Client: The target is a response regulator receiver protein from Cyanophyceae.

Target sequence: MNHVLRVGIVDDHELTRAALKLALLQDSSLEVIFSATNGNEAIEMVKEHDPDVIIIDLQMPSLDGLSASTQIKTLNSKTKIIIYSSVEDPQVEVMVQTAPVDAFCPKNAPTETLVSLIKELGKTQD

Starting binder: SYLLRRLLSADFSDLDDDDLLVVRRAVHAGRGEITEEELESFDRDVDRVMEENRRRRRRRRRRRQ

Co-folded model of the target and the binder:
Amino acid sequence: MNHVLRVGIVDDHELTRAALKLALLQDSSLEVIFSATNGNEAIEMVKEHDPDVIIIDLQMPSLDGLSASTQIKTLNSKTKIIIYSSVEDPQVEVMVQTAPVDAFCPKNAPTETLVSLIKELGKTQD
Amino acid sequence: SYLLRRLLSADFSDLDDDDLLVVRRAVHAGRGEITEEELESFDRDVDRVMEENRRRRRRRRRRRQ
Repeated sequence: MNHVLRVGIVDDHELTRAALKLALLQDSSLEVIFSATNGNEAIEMVKEHDPDVIIIDLQMPSLDGLSASTQIKTLNSKTKIIIYSSVEDPQVEVMVQTAPVDAFCPKNAPTETLVSLIKELGKTQD
Repeated sequence: SYLLRRLLSADFSDLDDDDLLVVRRAVHAGRGEITEEELESFDRDVDRVMEENRRRRRRRRRRRQ
């Protein structure tokens, strides 16, 4: 029996959001249930939809992304957070060390790497 | 699909190389729904933007010297 994991996408770039939706829809065990353009919208969507996993891009303002991750975890949600960003982004090291996030996936990795992370994190229950 | 058509007609000039790779991989995964001509035109557009990105990086290095 396959669980369908409910996924949210957070990225301020419309084309990247569209590409991620298209890529994730190739896997029938995943459902993209919302996309958000910034951290404040992401917090609202997590409250409303309670996703299993969210994918947050660091190409948004980094302070907004850090604050959003922290507030999402404070909601006491079981939502898992994947940071999805450029390997050359210097903010990655800061975000990994200071934000309450569950995984990092570089954007230059194959899509299968991101999908595997979503499935690994979605399987863990509290 | 609607998402694929949106990506084929989009202006990528604001994307960095890593975002361009995300977009390219997504379109290539859906290539069975589009013509070879559409895919080739899309790949040319992506290549053009990547070259523009490289030119911007070279100009930035020269100005910092």

Consultant: Every structure and outcome here is a computed prediction, with no laboratory measurement behind it.

Client: Does D18E improve binding, or is it a liability?

Consultant: It's a predicted liability. Binder Asp18, in helix 2, hydrogen-bonds to and rests against target Ser86, and the longer glutamate does the same. Binder Leu21 loses touch with target Asn108, but the contacts offer no clear explanation. The starting design remains the template.

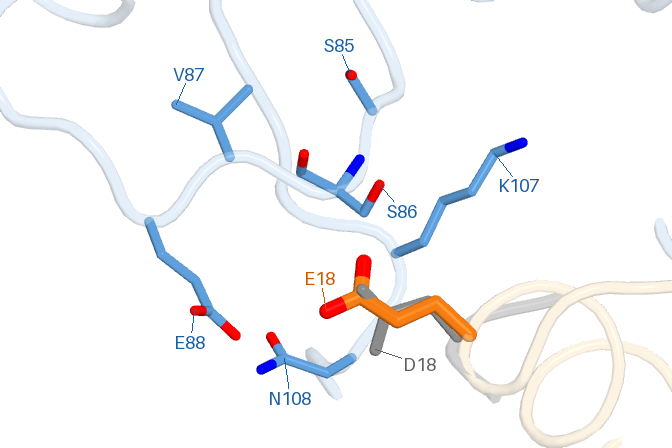
D18E near target Ser86 and Lys107, with the old side chain gray, the new one orange and target residues blue. Each close-up shows one of several predicted models, with close polar atoms joined by dashes; the description keeps to bonds found in a majority of the models.

Client: What is the expected outcome of D11L with R25E?

Consultant: Binding is likely much impaired, and no reliable pose emerges. Binder Asp11, in a loop, only grazes target Leu15. Binder Arg25, however, hydrogen-bonds to target Tyr84 and Thr111 and to the backbone of Lys107 and Ala109. Glutamate cannot donate those bonds, a plausible cause, although the substitutions aren't separated.

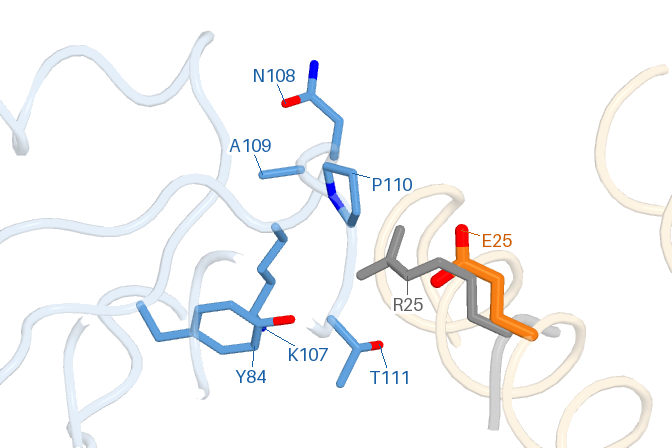
R25E laid onto the template's pose, beside target Tyr84, Lys107, Ala109 and Thr111.

Client: Verdict on V27W?

Consultant: Strongly detrimental, by prediction. Binder Val27, in helix 2, just brushes target Leu22, and tryptophan finds no lasting contact. Binder Leu7 and Phe12 come away from target Ala18 and Leu15, respectively, so the bulky ring may disturb the binder's own packing.

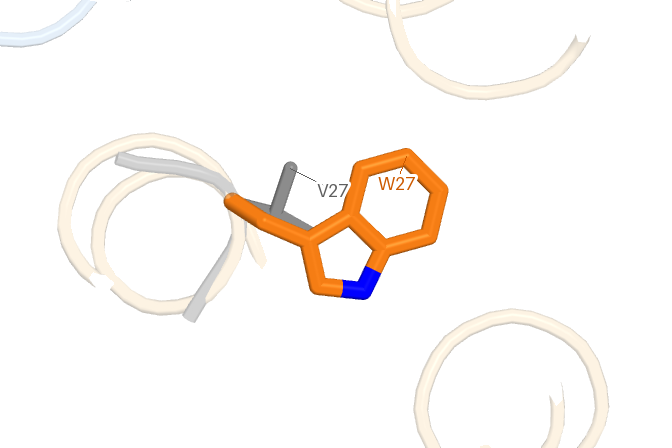
V27W, with no target residue close enough to be drawn.

Client: Is complex formation favoured or disfavoured by V27S?

Consultant: Heavily disfavoured in the model. Serine skims target Leu22 as valine does, and binder Leu7 again leaves target Ala18. With both a large aromatic and a small polar replacement faring badly, I infer that valine's compact, nonpolar shape supports the binder's fold.

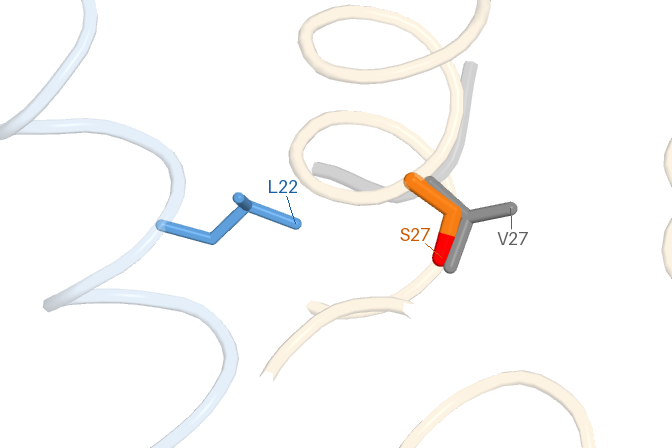
V27S beside target Leu22.

Client: Does L3F help binding or hurt it?

Consultant: It's predicted to hurt. Binder Leu3, in helix 1, lies against target Ala18, Lys21 and Leu22. Phenylalanine keeps Ala18 and Lys21 but trades Leu22 for Leu25. The patch stays largely hydrophobic, so the contacts alone don't account for the decline.

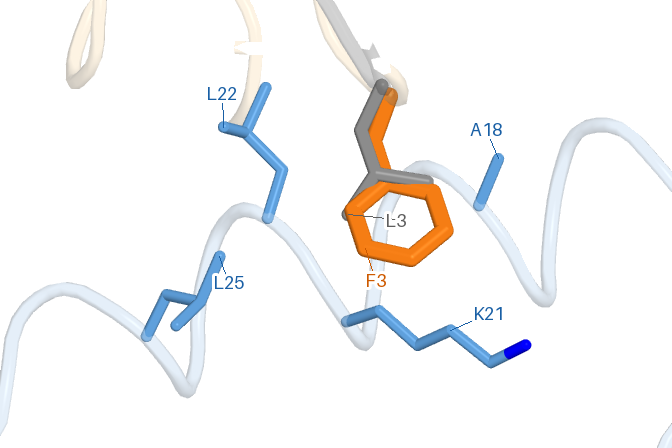
L3F among target Ala18, Lys21, Leu22 and Leu25.

Client: What should I expect from L7Q with D19P?

Consultant: Probably far weaker binding, with no dependable placement on the target. In the template, binder Leu7 covers target Leu15, Ala18 and Ala19, while binder Asp19 forms a salt bridge with target Lys107. Glutamine brings polarity to a greasy surface, and proline removes the charge and may distort helix 2. Either could be responsible.

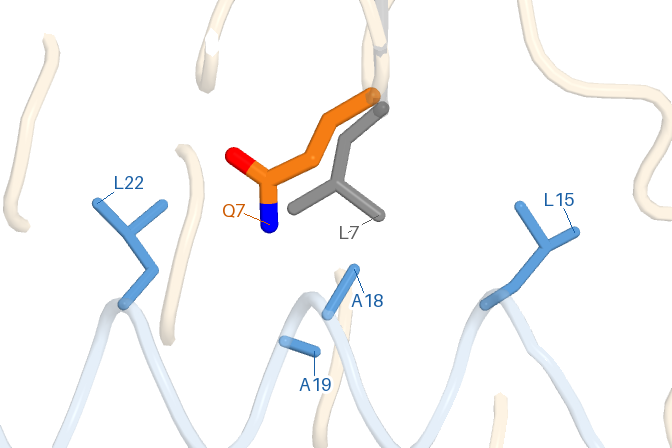
L7Q laid onto the template's pose, near target Leu15, Ala18, Ala19 and Leu22.

Client: Your verdict on D18G?

Consultant: Beneficial, according to the prediction. Glycine gives up the hydrogen bond to target Ser86, but binder Asp16 takes it over, and binder Asp19 now hydrogen-bonds to and sits against target Thr16. Binder Leu7 loses target Ala18 here too, so that contact seems dispensable. Removing the side chain may let its neighbours settle closer, which glutamate would not allow. This variant becomes the template.

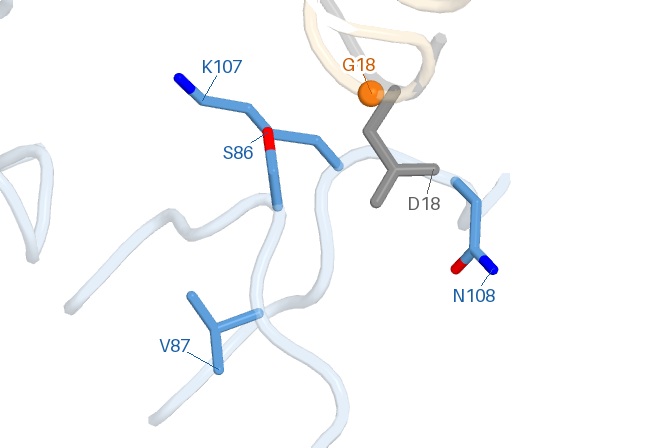
D18G near target Ser86, Lys107 and Asn108.

Client: Do L4K and L15E together favour or disfavour the complex?

Consultant: They're computed to disfavour it strongly. Binder Lys4 still leans on target Leu22, as leucine does. In the binder's loop, Glu15 stays against target His13 and Leu15, adding a hydrogen bond to His13. But binder Leu3 loses target Lys21, and binder Asp19 no longer nestles against target Thr16. Charges beside hydrophobic surfaces may cost more than the new bond returns, though neither substitution is isolated.

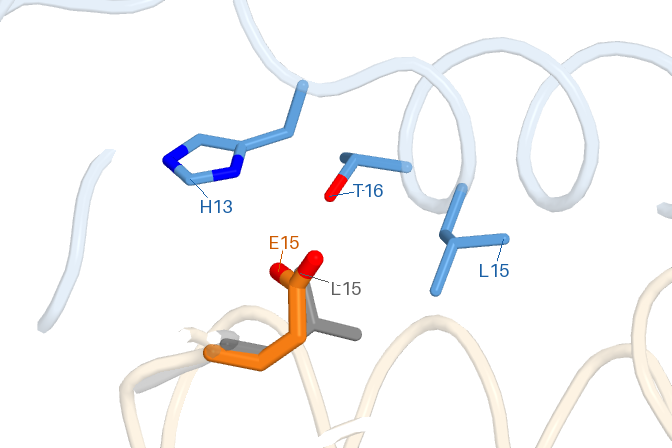
L15E beside target His13, Leu15 and Thr16.

Client: Is V22L with R25D an improvement or a liability?

Consultant: A liability, as modelled. Binder Val22 fits against target Leu20, Tyr84 and Lys107; leucine exchanges Lys107 for Thr16 and Ala19. Binder Asp25 bonds only to target Thr111, lacking arginine's reach to Tyr84, Lys107, Ala109 and Pro110. The hydrogen bonds from binder Asp16 and Asp19 to target Ser86 and Thr16 also disappear. The thinner polar network may explain this, but I can't apportion the blame.

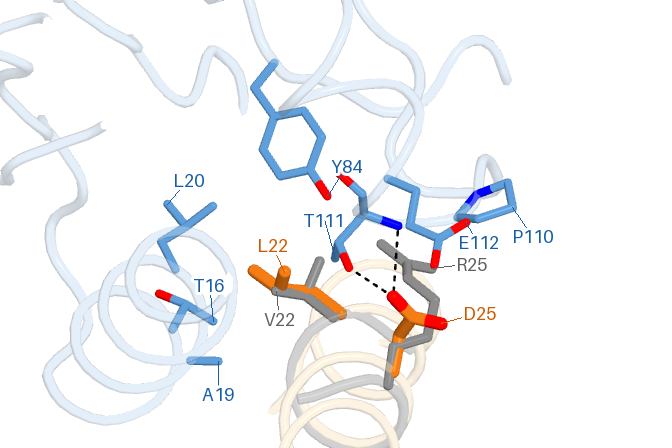
V22L and R25D near target Thr16, Leu20, Tyr84 and Thr111.

Client: How is R6E expected to compare with the template?

Consultant: Binding is likely comparable. Binder Arg6, in helix 1, makes a salt bridge with target Glu14, and glutamate puts like charges together instead. Binder Arg25 also slips off target Pro110. Perhaps the charged pair is exposed enough for water to screen it. The template stays.

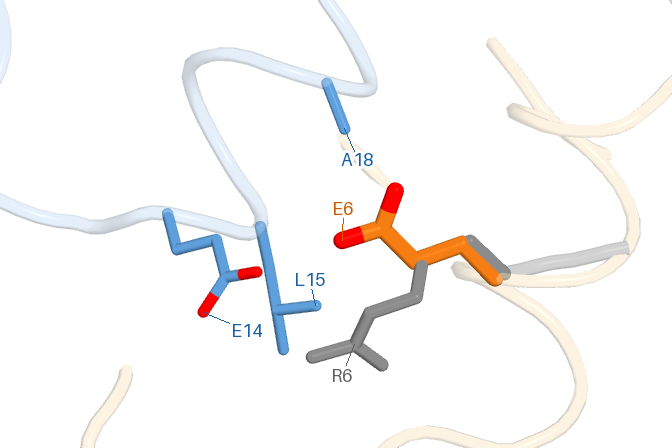
R6E near target Glu14, Leu15 and Ala18.

Client: And the verdict on L15M?

Consultant: Predicted neutral, so it isn't carried forward. Methionine in the binder's loop lies against target His13 and Leu15 just as leucine does. A flexible, nonpolar side chain of similar size apparently serves equally well.

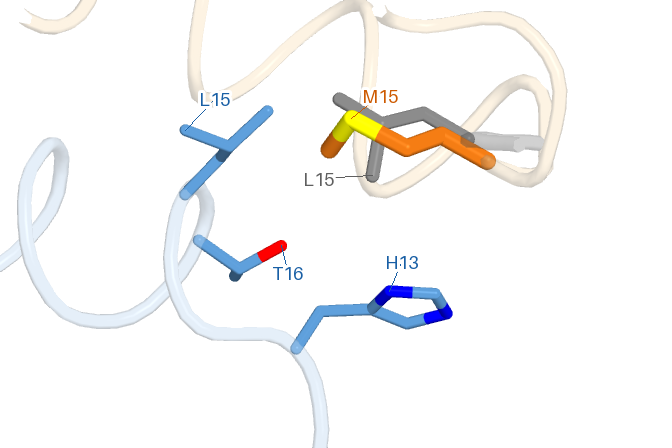
L15M against target His13, Leu15 and Thr16.

Client: Is the complex favoured or disfavoured by D19N with L21A?

Consultant: Favoured, the prediction says. Binder Asp19 pairs with target Lys107 but also sits close to the negative target Asp11. Asparagine removes that like-charge encounter while hydrogen-bonding to and resting on target Thr16 and Lys107. Alanine at binder position 21 largely gives up leucine's contact with target Asn108. Relieved repulsion is a reasonable guess, though either substitution may contribute. Both enter the template.

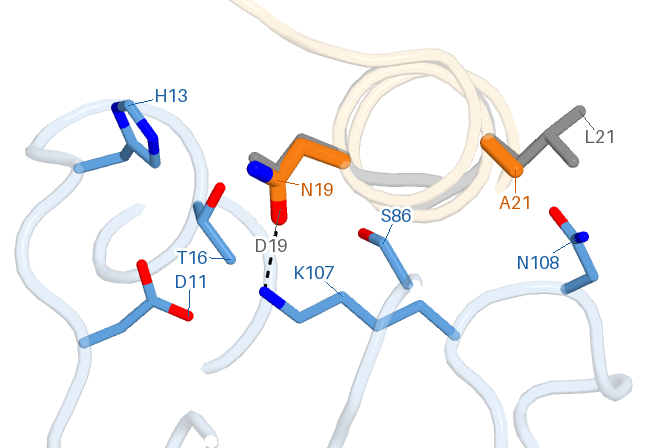
D19N and L21A near target Asp11, Thr16, Lys107 and Asn108.

Client: Does A21H strengthen binding or weaken it?

Consultant: Neither; it's predicted to be neutral. Binder Ala21 hardly reaches target Lys107 and Asn108, whereas histidine restores packing against Asn108. That contact seems to be worth little, and alanine stays.

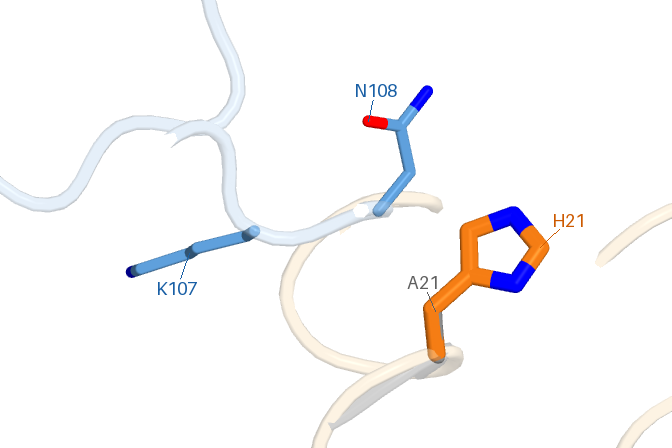
A21H beside target Lys107 and Asn108.

Client: What's the outlook for L3W with V23A?

Consultant: Binding is likely severely impaired. Binder Trp3 keeps leucine's contacts with target Ala18, Lys21 and Leu22. Binder Val23 packs against target Leu15 and Ala19, while alanine only just reaches Ala19. That could leave a hydrophobic gap, though tryptophan's bulk may also matter.

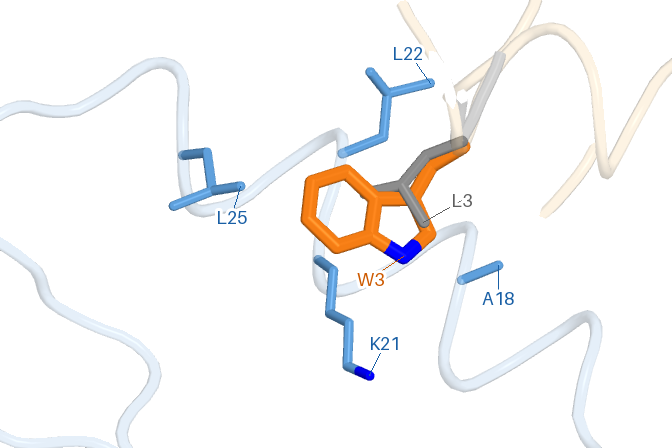
L3W among target Ala18, Lys21, Leu22 and Leu25.

Client: Verdict on D14S with R58A?

Consultant: Neutral in the model. Binder loop position 14 only grazes target His13 as either aspartate or serine, and position 58, in helix 3, has no sustained target contact with either side chain. Both appear peripheral, and the template is unchanged.

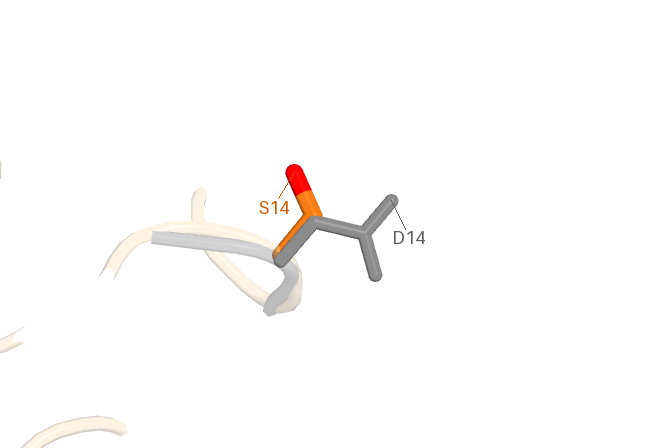
D14S, with no target residue near enough to be drawn.

Client: Do L3Y and D14S favour or disfavour complex formation?

Consultant: Neither; predicted formation is about the same. Binder Ser14 again skims target His13. Binder Tyr3 retains target Ala18 and Lys21 and swaps Leu22 for Leu25, just as phenylalanine does. Their different outcomes aren't explained by those contacts, and the template and accompanying substitution differ too. Neither change is kept.

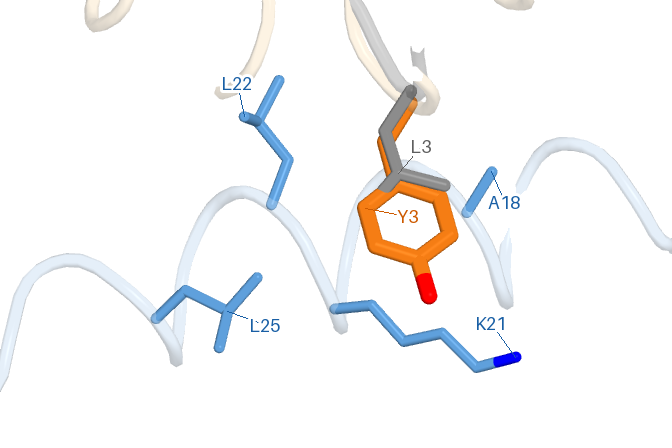
L3Y among target Ala18, Lys21, Leu22 and Leu25.

Client: Which design is best overall?

Consultant: The one carrying D18G, D19N and L21A. It has a confidently modelled interface and is predicted to bind far better than the start.

Final binder: SYLLRRLLSADFSDLDDGNLAVVRRAVHAGRGEITEEELESFDRDVDRVMEENRRRRRRRRRRRQ

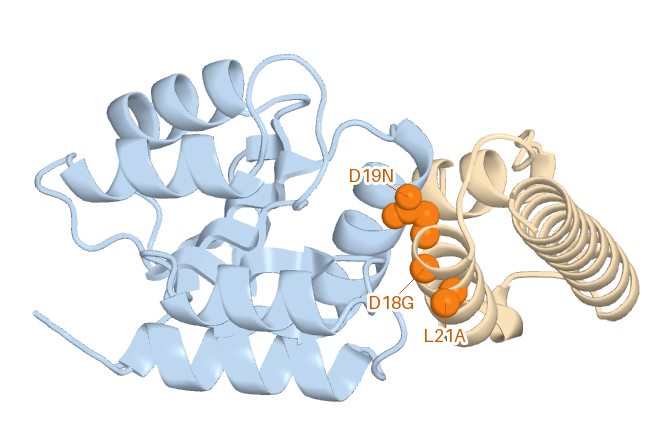
The final complex, with the target pale blue, the binder pale orange and side chains that differ from the start as orange spheres.

Client: What does this target want from a binder?

Consultant: The predictions favour nonpolar cover for the target helix bearing Leu15, Ala18, Ala19 and Leu22. Binder Leu3, Leu4, Leu7, Ala10, Phe12, Val23 and Ala26 supply it, with leucine or methionine at position 15. Binder Val22 fits against target Leu20 and Tyr84, and Val27 is best retained despite its scant contact.

On the polar side, they favour Arg25 as a long hydrogen-bond donor to target Tyr84, Thr111 and the loop between them. Glycine suits binder position 18, with Asp16 bonding to target Ser86. Neutral Asn19, alongside Ala21, suits the spot between target Asp11, Thr16 and Lys107. Binder positions 6, 14, 21 and 58 look tolerant.

The predictions discourage glutamate at binder position 18, tryptophan or serine at 27, and phenylalanine at 3, where no aromatic variant brings a gain. From paired substitutions, and so less certainly, they also warn against acids at 25, proline at 19, shrinking Val23, and polar or charged side chains on the hydrophobic face.